# Changing a minibinder against a redoxin domain-containing protein

The target is a redoxin domain-containing protein from a Myxococcales bacterium.

Target sequence: MAGNNRLKVGEQAPDFTAEALDGSKVSLSELSGRPVWLAFFRYAACPLCNFRVHQLLSVWPKSFADRNFVMYGIFQSPARKLEGLVKRHDPPFTIISDPKMDLYGKYRLETSMKGAFGPETRAAMKGAREAGIPLVRPWDGPASRVPADFLIDAHGMIQKAFYGENIAQHIPFEDVSSFLEAQTR

Starting binder sequence: DDEELVEDMVAFFREFLPDYAGFGNGDFSDEELRQIARAALKDGNDGEFIRYFFQYLDAYEAQQ

In silico complex, binder last:
């Protein structure tokens, strides 16, 4: 059945360690006690990823800035490309470079050729262009990489496992806001 | 060889080709883009199909 391989709500989030772009050490198990948003993006030059970061920055002050949680953005690109193409936008999340795609494997990230070219993806590409995001050629890893987002509670349990249906689709910001509100009760 | 996928690829590249490669929409017919898309899908894997597409597009342009 489709989606049988996906991580599910109620599972313990797969633990990992990584070095963030800023040199800090990341350990999911050491974040116990704080909610976590893991956002898996595609590659550094991807206009859809950059458009998503643009949108996140516009809503961050009102929706997320004063909330107690940790956000990581994970990318297929090597660190040097992320420095020039993602970090320059000053995103509010800690950037993790995963060019070997070890974390993509642990979290069962998907690829979809149908999701790469369909009408919803084309509409999102038009939106990125209208927002002034450059449409550039270089890419890293699978070009048909579909994003995913995971919301992990303070006990390390997955409360949302959002696998996109196309290469433009990340979790709606409203779903993240609702999760964070539930965590502060 | 899903013809629906090929048509989606043609629509995608027709719309965005000038932004990606600097080509105009009049540089290629829809049938030429279909042939390039089919060739790229035959030779490319999940991670490489766009690279093959632009390789074949560049090769086709060089023959003009």
């Amino acid at each position: 059945m489709a989606g049988n391989n996906r991580l599910k709500v109620g599972e313990q989030a797969p633990d990992f360690t990584a070095e963030a772009l800023d040199g800090s050490k990341v350990s999911l198990s050491e974040l116990s006690g704080r909610p976590v948003w893991l956002a898996f993006f595609r590659y550094a030059a991807c206009p859809l990823c950059n458009f998503r970061v643009h949108q996140l920055l516009s809503v961050w002050p009102k929706s997320f800035a004063d909330r107690n949680f940790v956000m990581y953005g994970i990318f297929q690109s090597p660190a040097r490309k992320l420095e020039g193409l993602v970090k320059r936008h000053d995103p509010p999340f800690t950037i993790i470079s995963d060019p070997k795609m070890d974390l993509y494997g642990k979290y069962r990230l998907e690829t979809s050729m149908k999701g790469a070219f369909g009408p919803e993806t084309r509409a999102a590409m038009k939106g990125a262009r209208e927002a002034g995001i450059p449409l550039v050629r270089p890419w890293d890893g699978p070009a048909s990489r579909v994003p995913a987002d995971f919301l992990i509670d303070a006990h390390g349990m997955i409360q949302k496992a959002f696998y996109g249906e196309n290469i433009a689709q990340h979790i709606p910001f409203e779903d993240v806001s609702s999760f964070l509100e539930a965590q502060t009760r | 060889d899903d013809e629906e996928l090929v048509e989606d690829m043609v629509a995608f590249f027709r719309e965005f080709l000038p932004d990606y490669a600097g080509f105009g929409n009049g540089d290629f017919s829809d049938e030429e883009l279909r042939q390039i898309a089919r060739a790229a899908l035959k030779d490319g894997n999940d991670g490489e199909f766009i690279r093959y597409f632009f390789q074949y597009l560049d090769a086709y342009e060089a023959q003009q």

All structures and binding effects described here are computed, and none is measured.

## Proline in place of Leu5

What does proline do at position 5, in the binder's first helix? It brings a large predicted loss. Leucine rests against the target's Met113, whereas the proline variant cannot be reliably placed on the target. Proline probably costs both a hydrophobic contact and some helix stability.

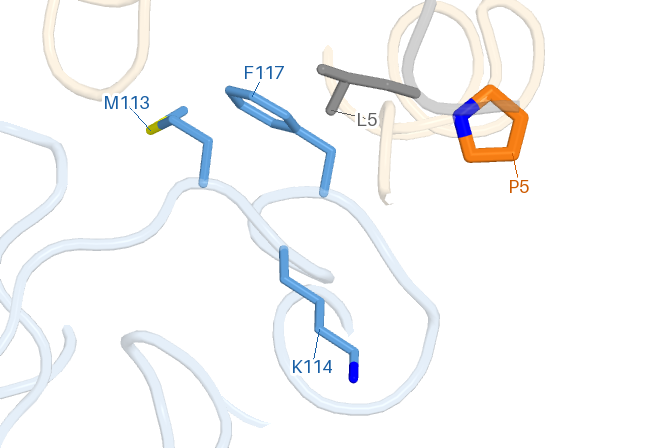
Proline (orange) in place of the binder's Leu5 (gray), with the target's Met113, Lys114 and Phe117 in blue. Only one of the repeated predictions is pictured each time, with dashes for its possible hydrogen bonds; only those that persist from model to model count as bonds in the text.

## Tyrosines in place of Phe49 and Phe54

How does the binder fare with two tyrosines in its third helix? The pair is predicted to weaken binding. Phe49 lies against the target's Met113, Phe117 and Ala143. Tyr49 trades Met113 for Trp139 and hydrogen-bonds to the backbone of Ala116. Phe54 touches the target's Arg137, but Tyr54 finds no lasting partner. The added hydroxyls may suit this largely nonpolar surface poorly, though either change could be responsible.

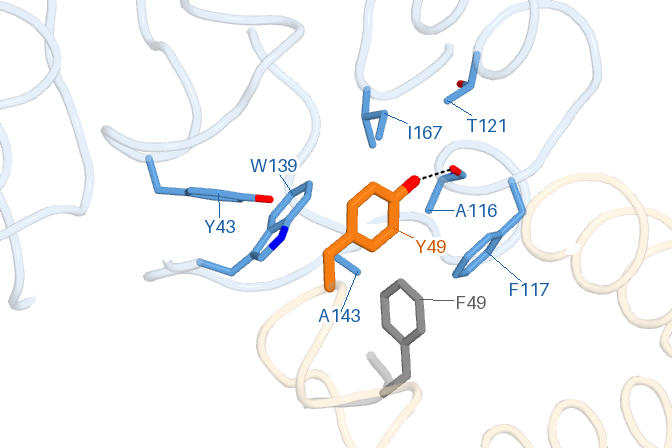
Tyrosine in place of Phe49, with the old binder laid onto the new pose, near target residues including Ala116, Phe117, Trp139 and Ala143.

## Proline in place of Asp8, leucine in place of Tyr20

What follows from these two changes in the first helix? They are predicted to be harmful. Asp8 touches the target's Phe117 and forms a salt bridge with Arg122, while Tyr20 meets the target's Val136 and Arg137. The variant's position on the target is uncertain, so its contacts cannot be compared. A proline inside a helix is a plausible cause, but leucine may contribute.

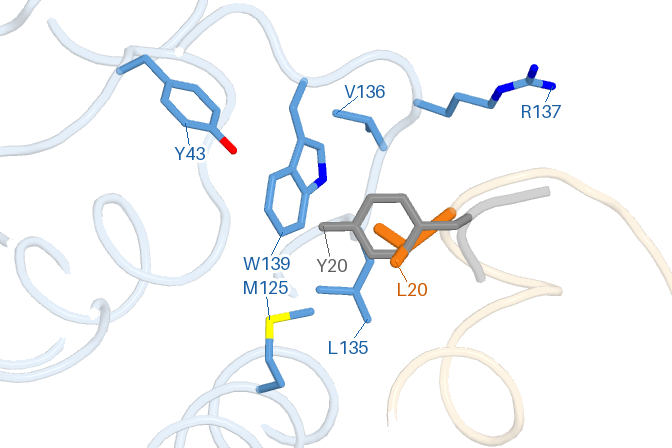
Leucine in place of Tyr20, near target residues including Leu135, Val136 and Arg137.

## Alanine in place of Phe12, serine in place of Gly47

What happens when one side chain shrinks and a loop glycine gains one? The predicted loss is large. The binder's Phe12 nestles among the target's Phe117, Arg122 and Met125, while Gly47 only skims Trp139 and Gly141 to Ala143. No dependable complex emerges for the variant. Removing the ring likely leaves a hole in the interface, although serine could also disturb the loop.

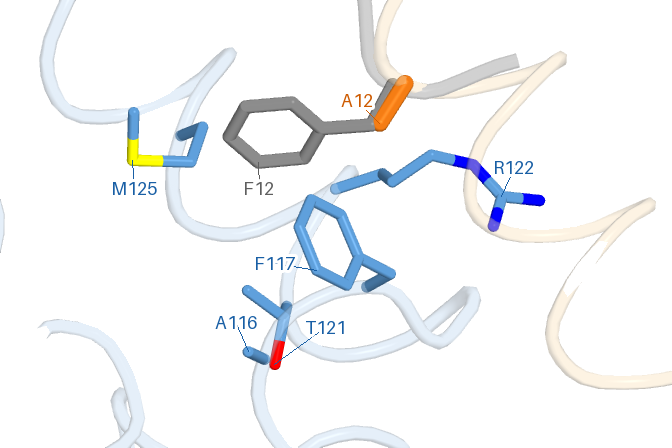
Alanine in place of Phe12, near target residues including Phe117, Arg122 and Met125.

## Serine in place of Ala21, arginine in place of Lys42

Do these changes in a loop and the second helix matter? They are predicted to be harmless, with no clear benefit. Alanine and serine alike only graze the target's Arg137, and neither lysine nor arginine holds a target contact. Both positions seem peripheral. The starting design remains the running best.

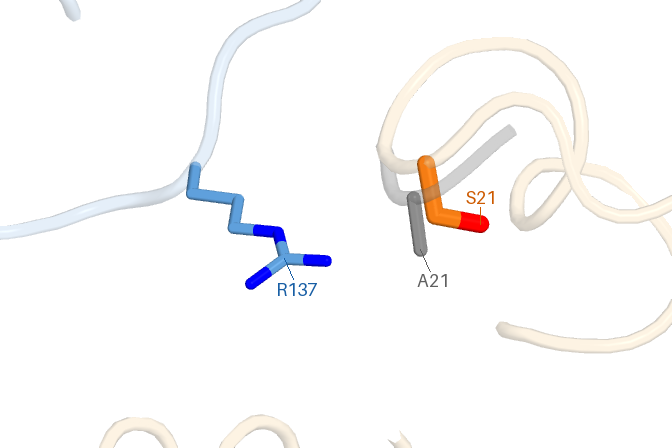
Serine in place of Ala21, beside the target's Arg137.

## Glutamine in place of Asp46

What is the effect of a longer, neutral side chain in this binder loop? It is predicted to diminish binding. Asp46 hydrogen-bonds to the target's Thr111 and Ser144. Glutamine leaves Thr111, leans against Met113 and keeps a backbone hydrogen bond with Ser144. The short carboxylate appears better matched to these hydroxyl-bearing residues.

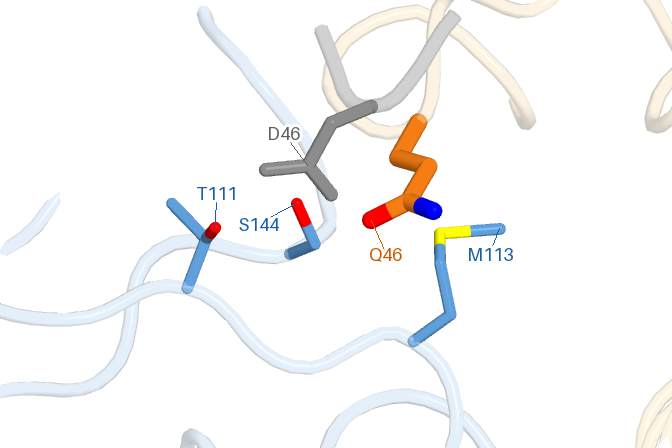
Glutamine in place of Asp46, with the target's Thr111, Met113 and Ser144.

## Alanine in place of Leu41

What comes of shortening this side chain in the second helix? The result is a predicted loss. Leucine only brushes the target's Met113, and alanine makes no stable target contact. So faint a touch explains little, and leucine may instead help hold the binder's helices together.

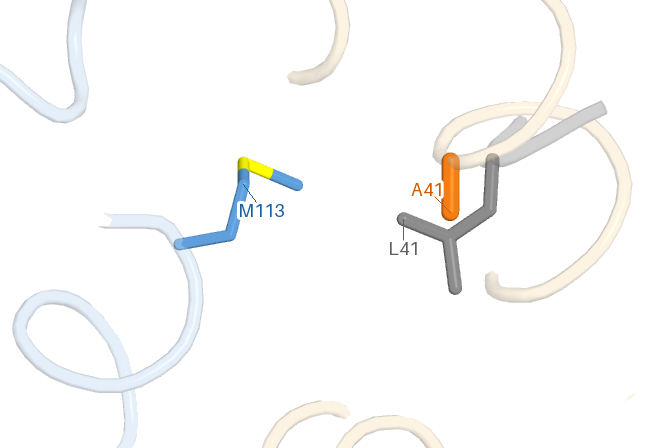
Alanine in place of Leu41, near the target's Met113.

## Glutamine in place of Asp8, aspartate in place of Glu15

How does the first helix respond when two of its acids change? The combination is predicted to weaken binding. Gln8 stays against the target's Phe117, but the salt bridge to Arg122 becomes a neutral hydrogen bond. Glu15 pairs with the target's Arg129, whereas the shorter Asp15 pairs with Arg122 and Lys126. The new pairings apparently fail to replace the old, though the two effects cannot be separated.

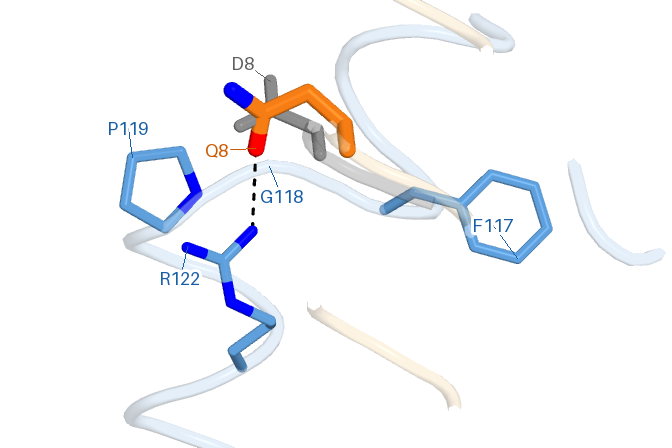
Glutamine in place of Asp8, with the target's Phe117, Gly118, Pro119 and Arg122.

## Aspartate in place of Arg51

What does reversing this charge in the third helix do? It is predicted to be harmful. Arginine lies against the target's Trp139, which aspartate hardly reaches. A long, positive side chain generally suits an aromatic ring better than a short acid, which may account for the result.

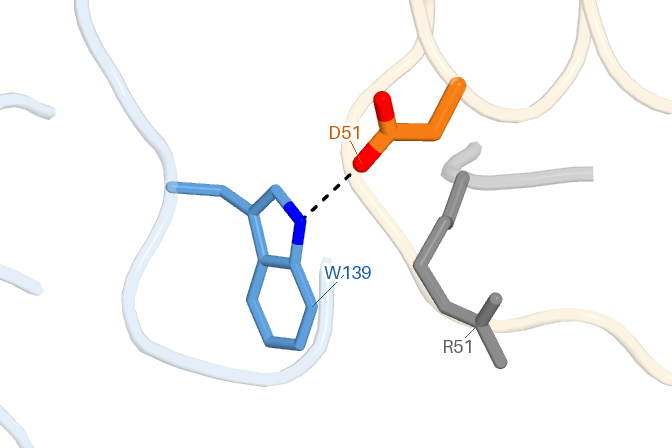
Aspartate in place of Arg51, beside the target's Trp139.

## Tyrosine in place of Ala11

How does a larger residue fare here in the first helix? Tyrosine is predicted to diminish binding. Both side chains touch the target's Arg122, so the contacts do not explain the difference. The ring gains no new partner and gives up alanine's strong preference for helices.

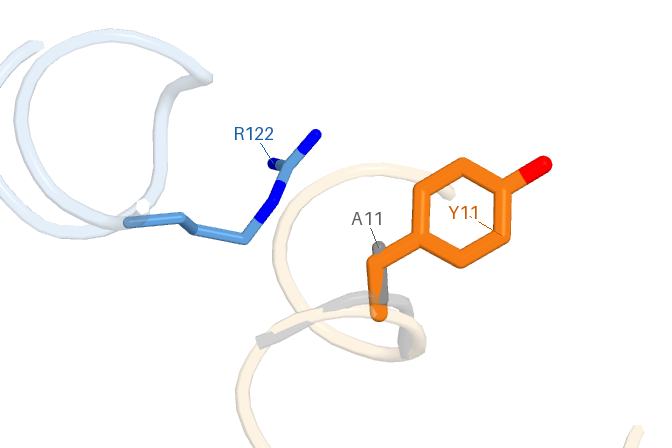
Tyrosine in place of Ala11, beside the target's Arg122.

## Aspartate in place of Leu5

What does an acid do at the binder's position 5? It gives a large predicted loss. Leucine's contact with the target's Met113 gives way to a complex too uncertain to interpret. Aspartate and proline both lack leucine's long nonpolar side chain and both favor helices less, so either property could matter.

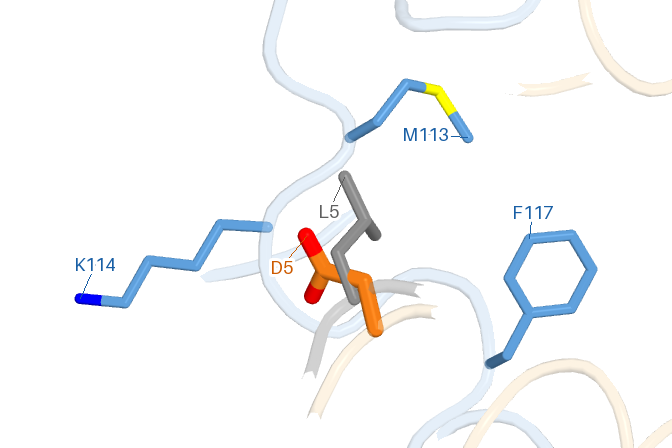
Aspartate in place of Leu5, with the target's Met113, Lys114 and Phe117.

## Threonine in place of Phe16, leucine in place of Asp19

What results from these changes late in the first helix? Together they are predicted to strengthen binding, and both enter the running best. Phe16 spans the target's Arg122, Met125, Lys126, Arg129 and Leu135, while the smaller threonine touches only Met125. Asp19 forms a salt bridge with Arg129 and touches Leu135. Leucine instead lies along Met125, Lys126 and Arg129, with a backbone hydrogen bond to Arg129.

The binder's Glu15 also gains a salt bridge to the target's Arg122. Leucine may take over the surface that phenylalanine vacates, since lysine and arginine have nonpolar stems, but the credit belongs to the pair.

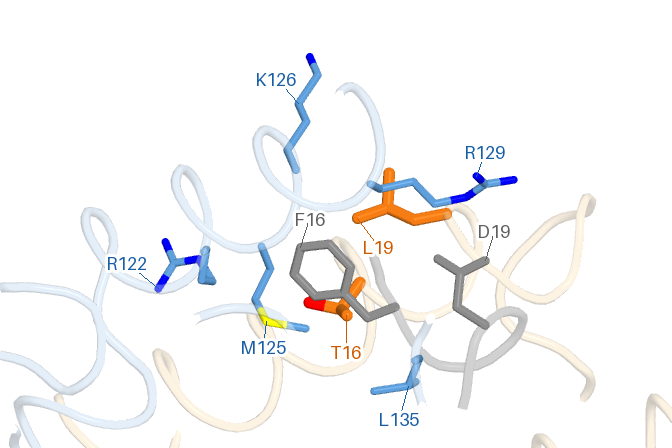
Threonine and leucine in place of Phe16 and Asp19, with the target's Arg122, Met125, Lys126, Arg129 and Leu135.

## Glutamine in place of Asp8, phenylalanine in place of Thr16

What if the binder regains its ring at 16 and loses its charge at 8? The outcome is a predicted loss against the new running best. Gln8 keeps the target's Phe117 but loses Gly118 and the salt bridge to Arg122. Phe16 now reaches only Met125, just as threonine does. The missing salt bridge is a reasonable suspect, though this trial does not isolate it.

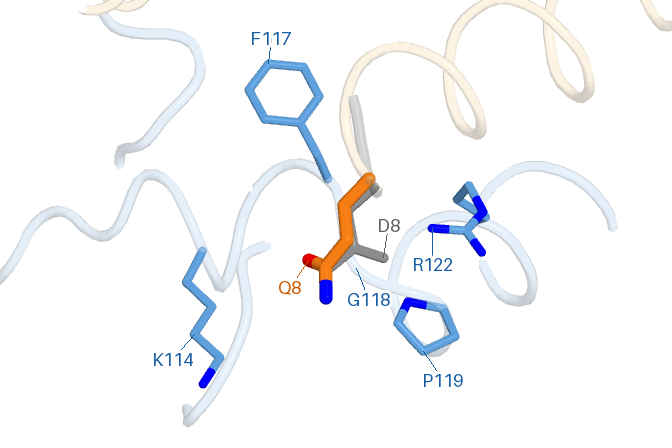
Glutamine in place of Asp8, near target residues including Phe117, Gly118 and Arg122.

## Aspartate in place of Asn45

What does an added charge do in the loop before the third helix? It is predicted to boost binding, and Asp45 joins the running best. Neither side chain has a persistent target contact, although the binder's Phe12 regains its contact with the target's Met125. The cause is unclear, but could involve loop shape or long-range attraction to the target's basic residues.

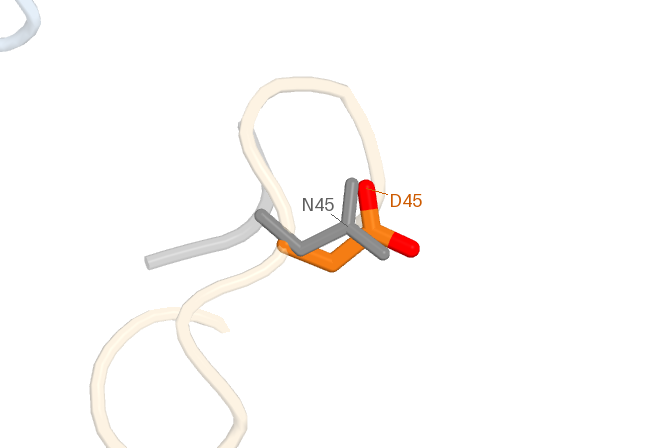
Aspartate in place of Asn45, with no target residue close enough to be drawn.

## Tryptophan in place of Tyr20, asparagine in place of Gly47

How does the binder respond when both positions grow? Predicted binding is essentially unchanged, and neither change is kept. Tyr20 now lies against the target's Arg129 and Leu135, and tryptophan adds Met125. Gly47 just grazes the target's Ala143, whereas asparagine touches Pro142 and hydrogen-bonds to the backbones of Gly141 and Ala143. Meanwhile the binder's Ile50 loses Ala143. Gains and costs may be cancelling.

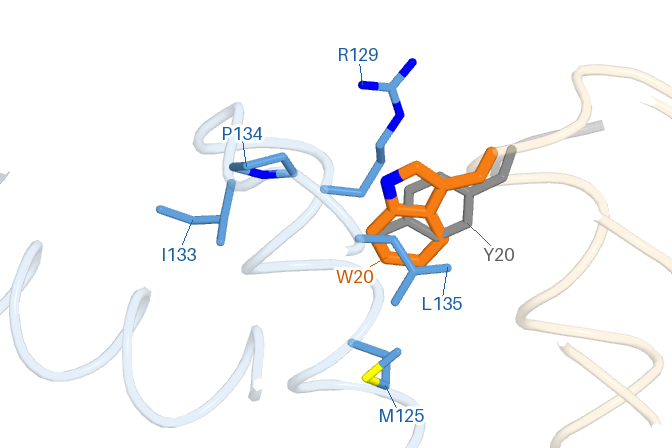
Tryptophan in place of Tyr20, near target residues including Met125, Arg129 and Leu135.

## Glycine in place of Ala11

What happens with no side chain at the binder's position 11? Glycine is predicted to be harmful. Alanine's contact with the target's Arg122 fades, and the binder's Phe12 shifts from the target's Met125 to Thr121. Glycine and tyrosine both form helices less readily than alanine, which could explain the two results.

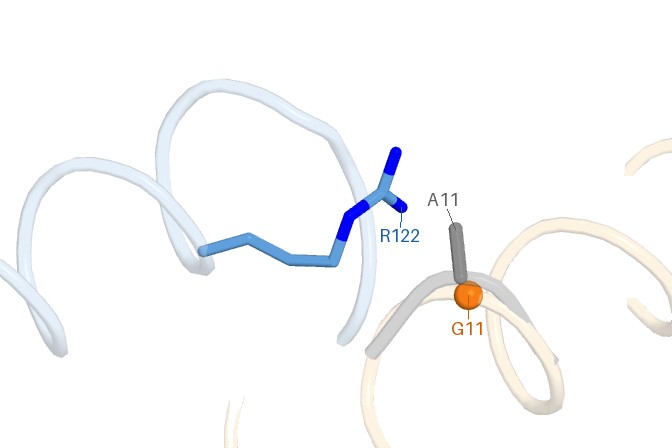
Glycine in place of Ala11, beside the target's Arg122.

## Asparagine in place of Asp8, alanine in place of Asp46

What follows from neutralizing these two binder acids? The pair is predicted to weaken binding. Asn8 retains the target's Phe117, but offers Arg122 a hydrogen bond instead of a salt bridge. In the running best, Asp46 sits against the target's Pro142 to Ser144, hydrogen-bonding to the backbones of Ala143 and Ser144 and to the serine side chain. Alanine cannot make these bonds and touches Met113 and Phe117 instead. Either lost polar anchor could matter.

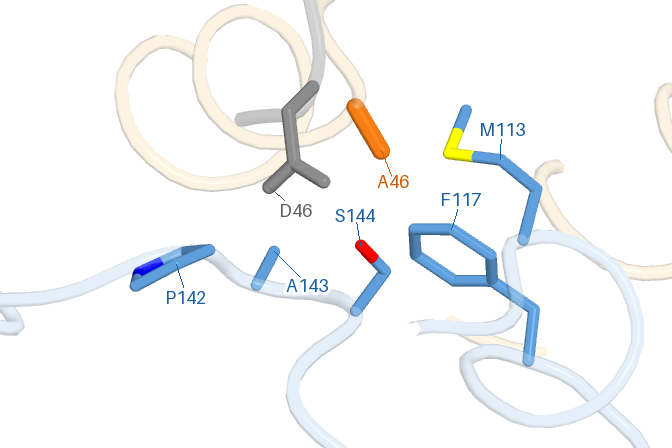
Alanine in place of Asp46, with the target's Met113, Phe117, Pro142, Ala143 and Ser144.

## Tryptophan in place of Tyr20

What does tryptophan do on its own at the binder's position 20? It produces a predicted loss. It keeps tyrosine's contacts with the target's Arg129 and Leu135, adds Met125 and hydrogen-bonds to the backbone of Ile133, so the contacts leave the result unexplained. Since tryptophan with Asn47 is about neutral, asparagine seems to offset its cost, although Asn47 is never tried alone.

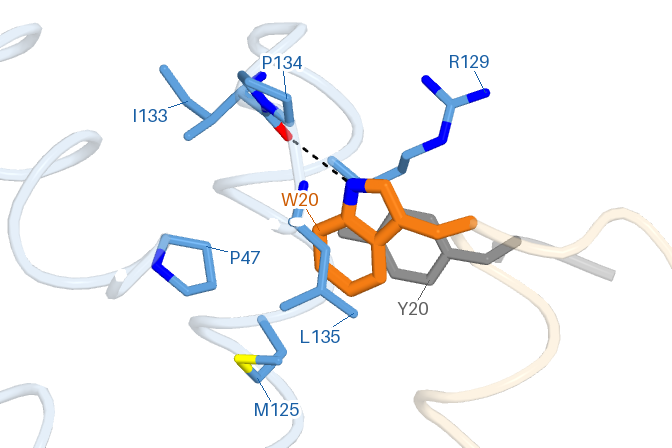
Tryptophan in place of Tyr20, near target residues including Met125, Arg129, Ile133 and Leu135.

## The resulting design

The overall best carries threonine in place of Phe16, leucine in place of Asp19 and aspartate in place of Asn45. It shows a large predicted gain over the start, and its interface is modelled with confidence.

Final binder sequence: DDEELVEDMVAFFRETLPLYAGFGNGDFSDEELRQIARAALKDGDDGEFIRYFFQYLDAYEAQQ

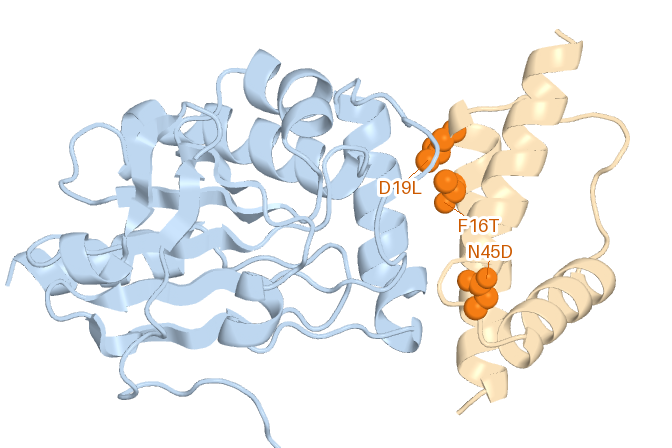
The whole final complex, with the target pale blue, the binder pale orange and the side chains that differ from the start as orange spheres.

## What this target wants from a binder

The predictions favor nonpolar cover for the target's Met113, Phe117 and Met125. The binder's Leu5 meets Met113, while Met9, Phe12, Phe49 and Ile50 gather around Phe117, with Phe12 also reaching Met125. Its Ile50 and Phe54 cover the target's Trp139, and Tyr20 and Phe54 meet Leu135.

The target's basic residues take two kinds of partner. Arg122 pairs with the binder's acidic Asp8 and Glu15, and Arg137 with Asp58 and Glu61, though these last two are never varied. Along the target's Lys126 and Arg129, the predictions favor a nonpolar Leu19 combined with a small Thr16. In the binder's loop, they favor Asp46 for hydrogen bonds to the target's Ala143 and Ser144, and Asp45 beside it. They also favor keeping the binder's Ala11, Leu41 and Arg51.

Avoid proline or aspartate at binder position 5, tyrosine or glycine at 11, and tryptophan alone at 20. Every variant that replaces Asp8, Phe12 or Asp46 is predicted to weaken binding, although Asp8 and Phe12 change only alongside other residues. Extra contacts alone do not ensure a predicted gain.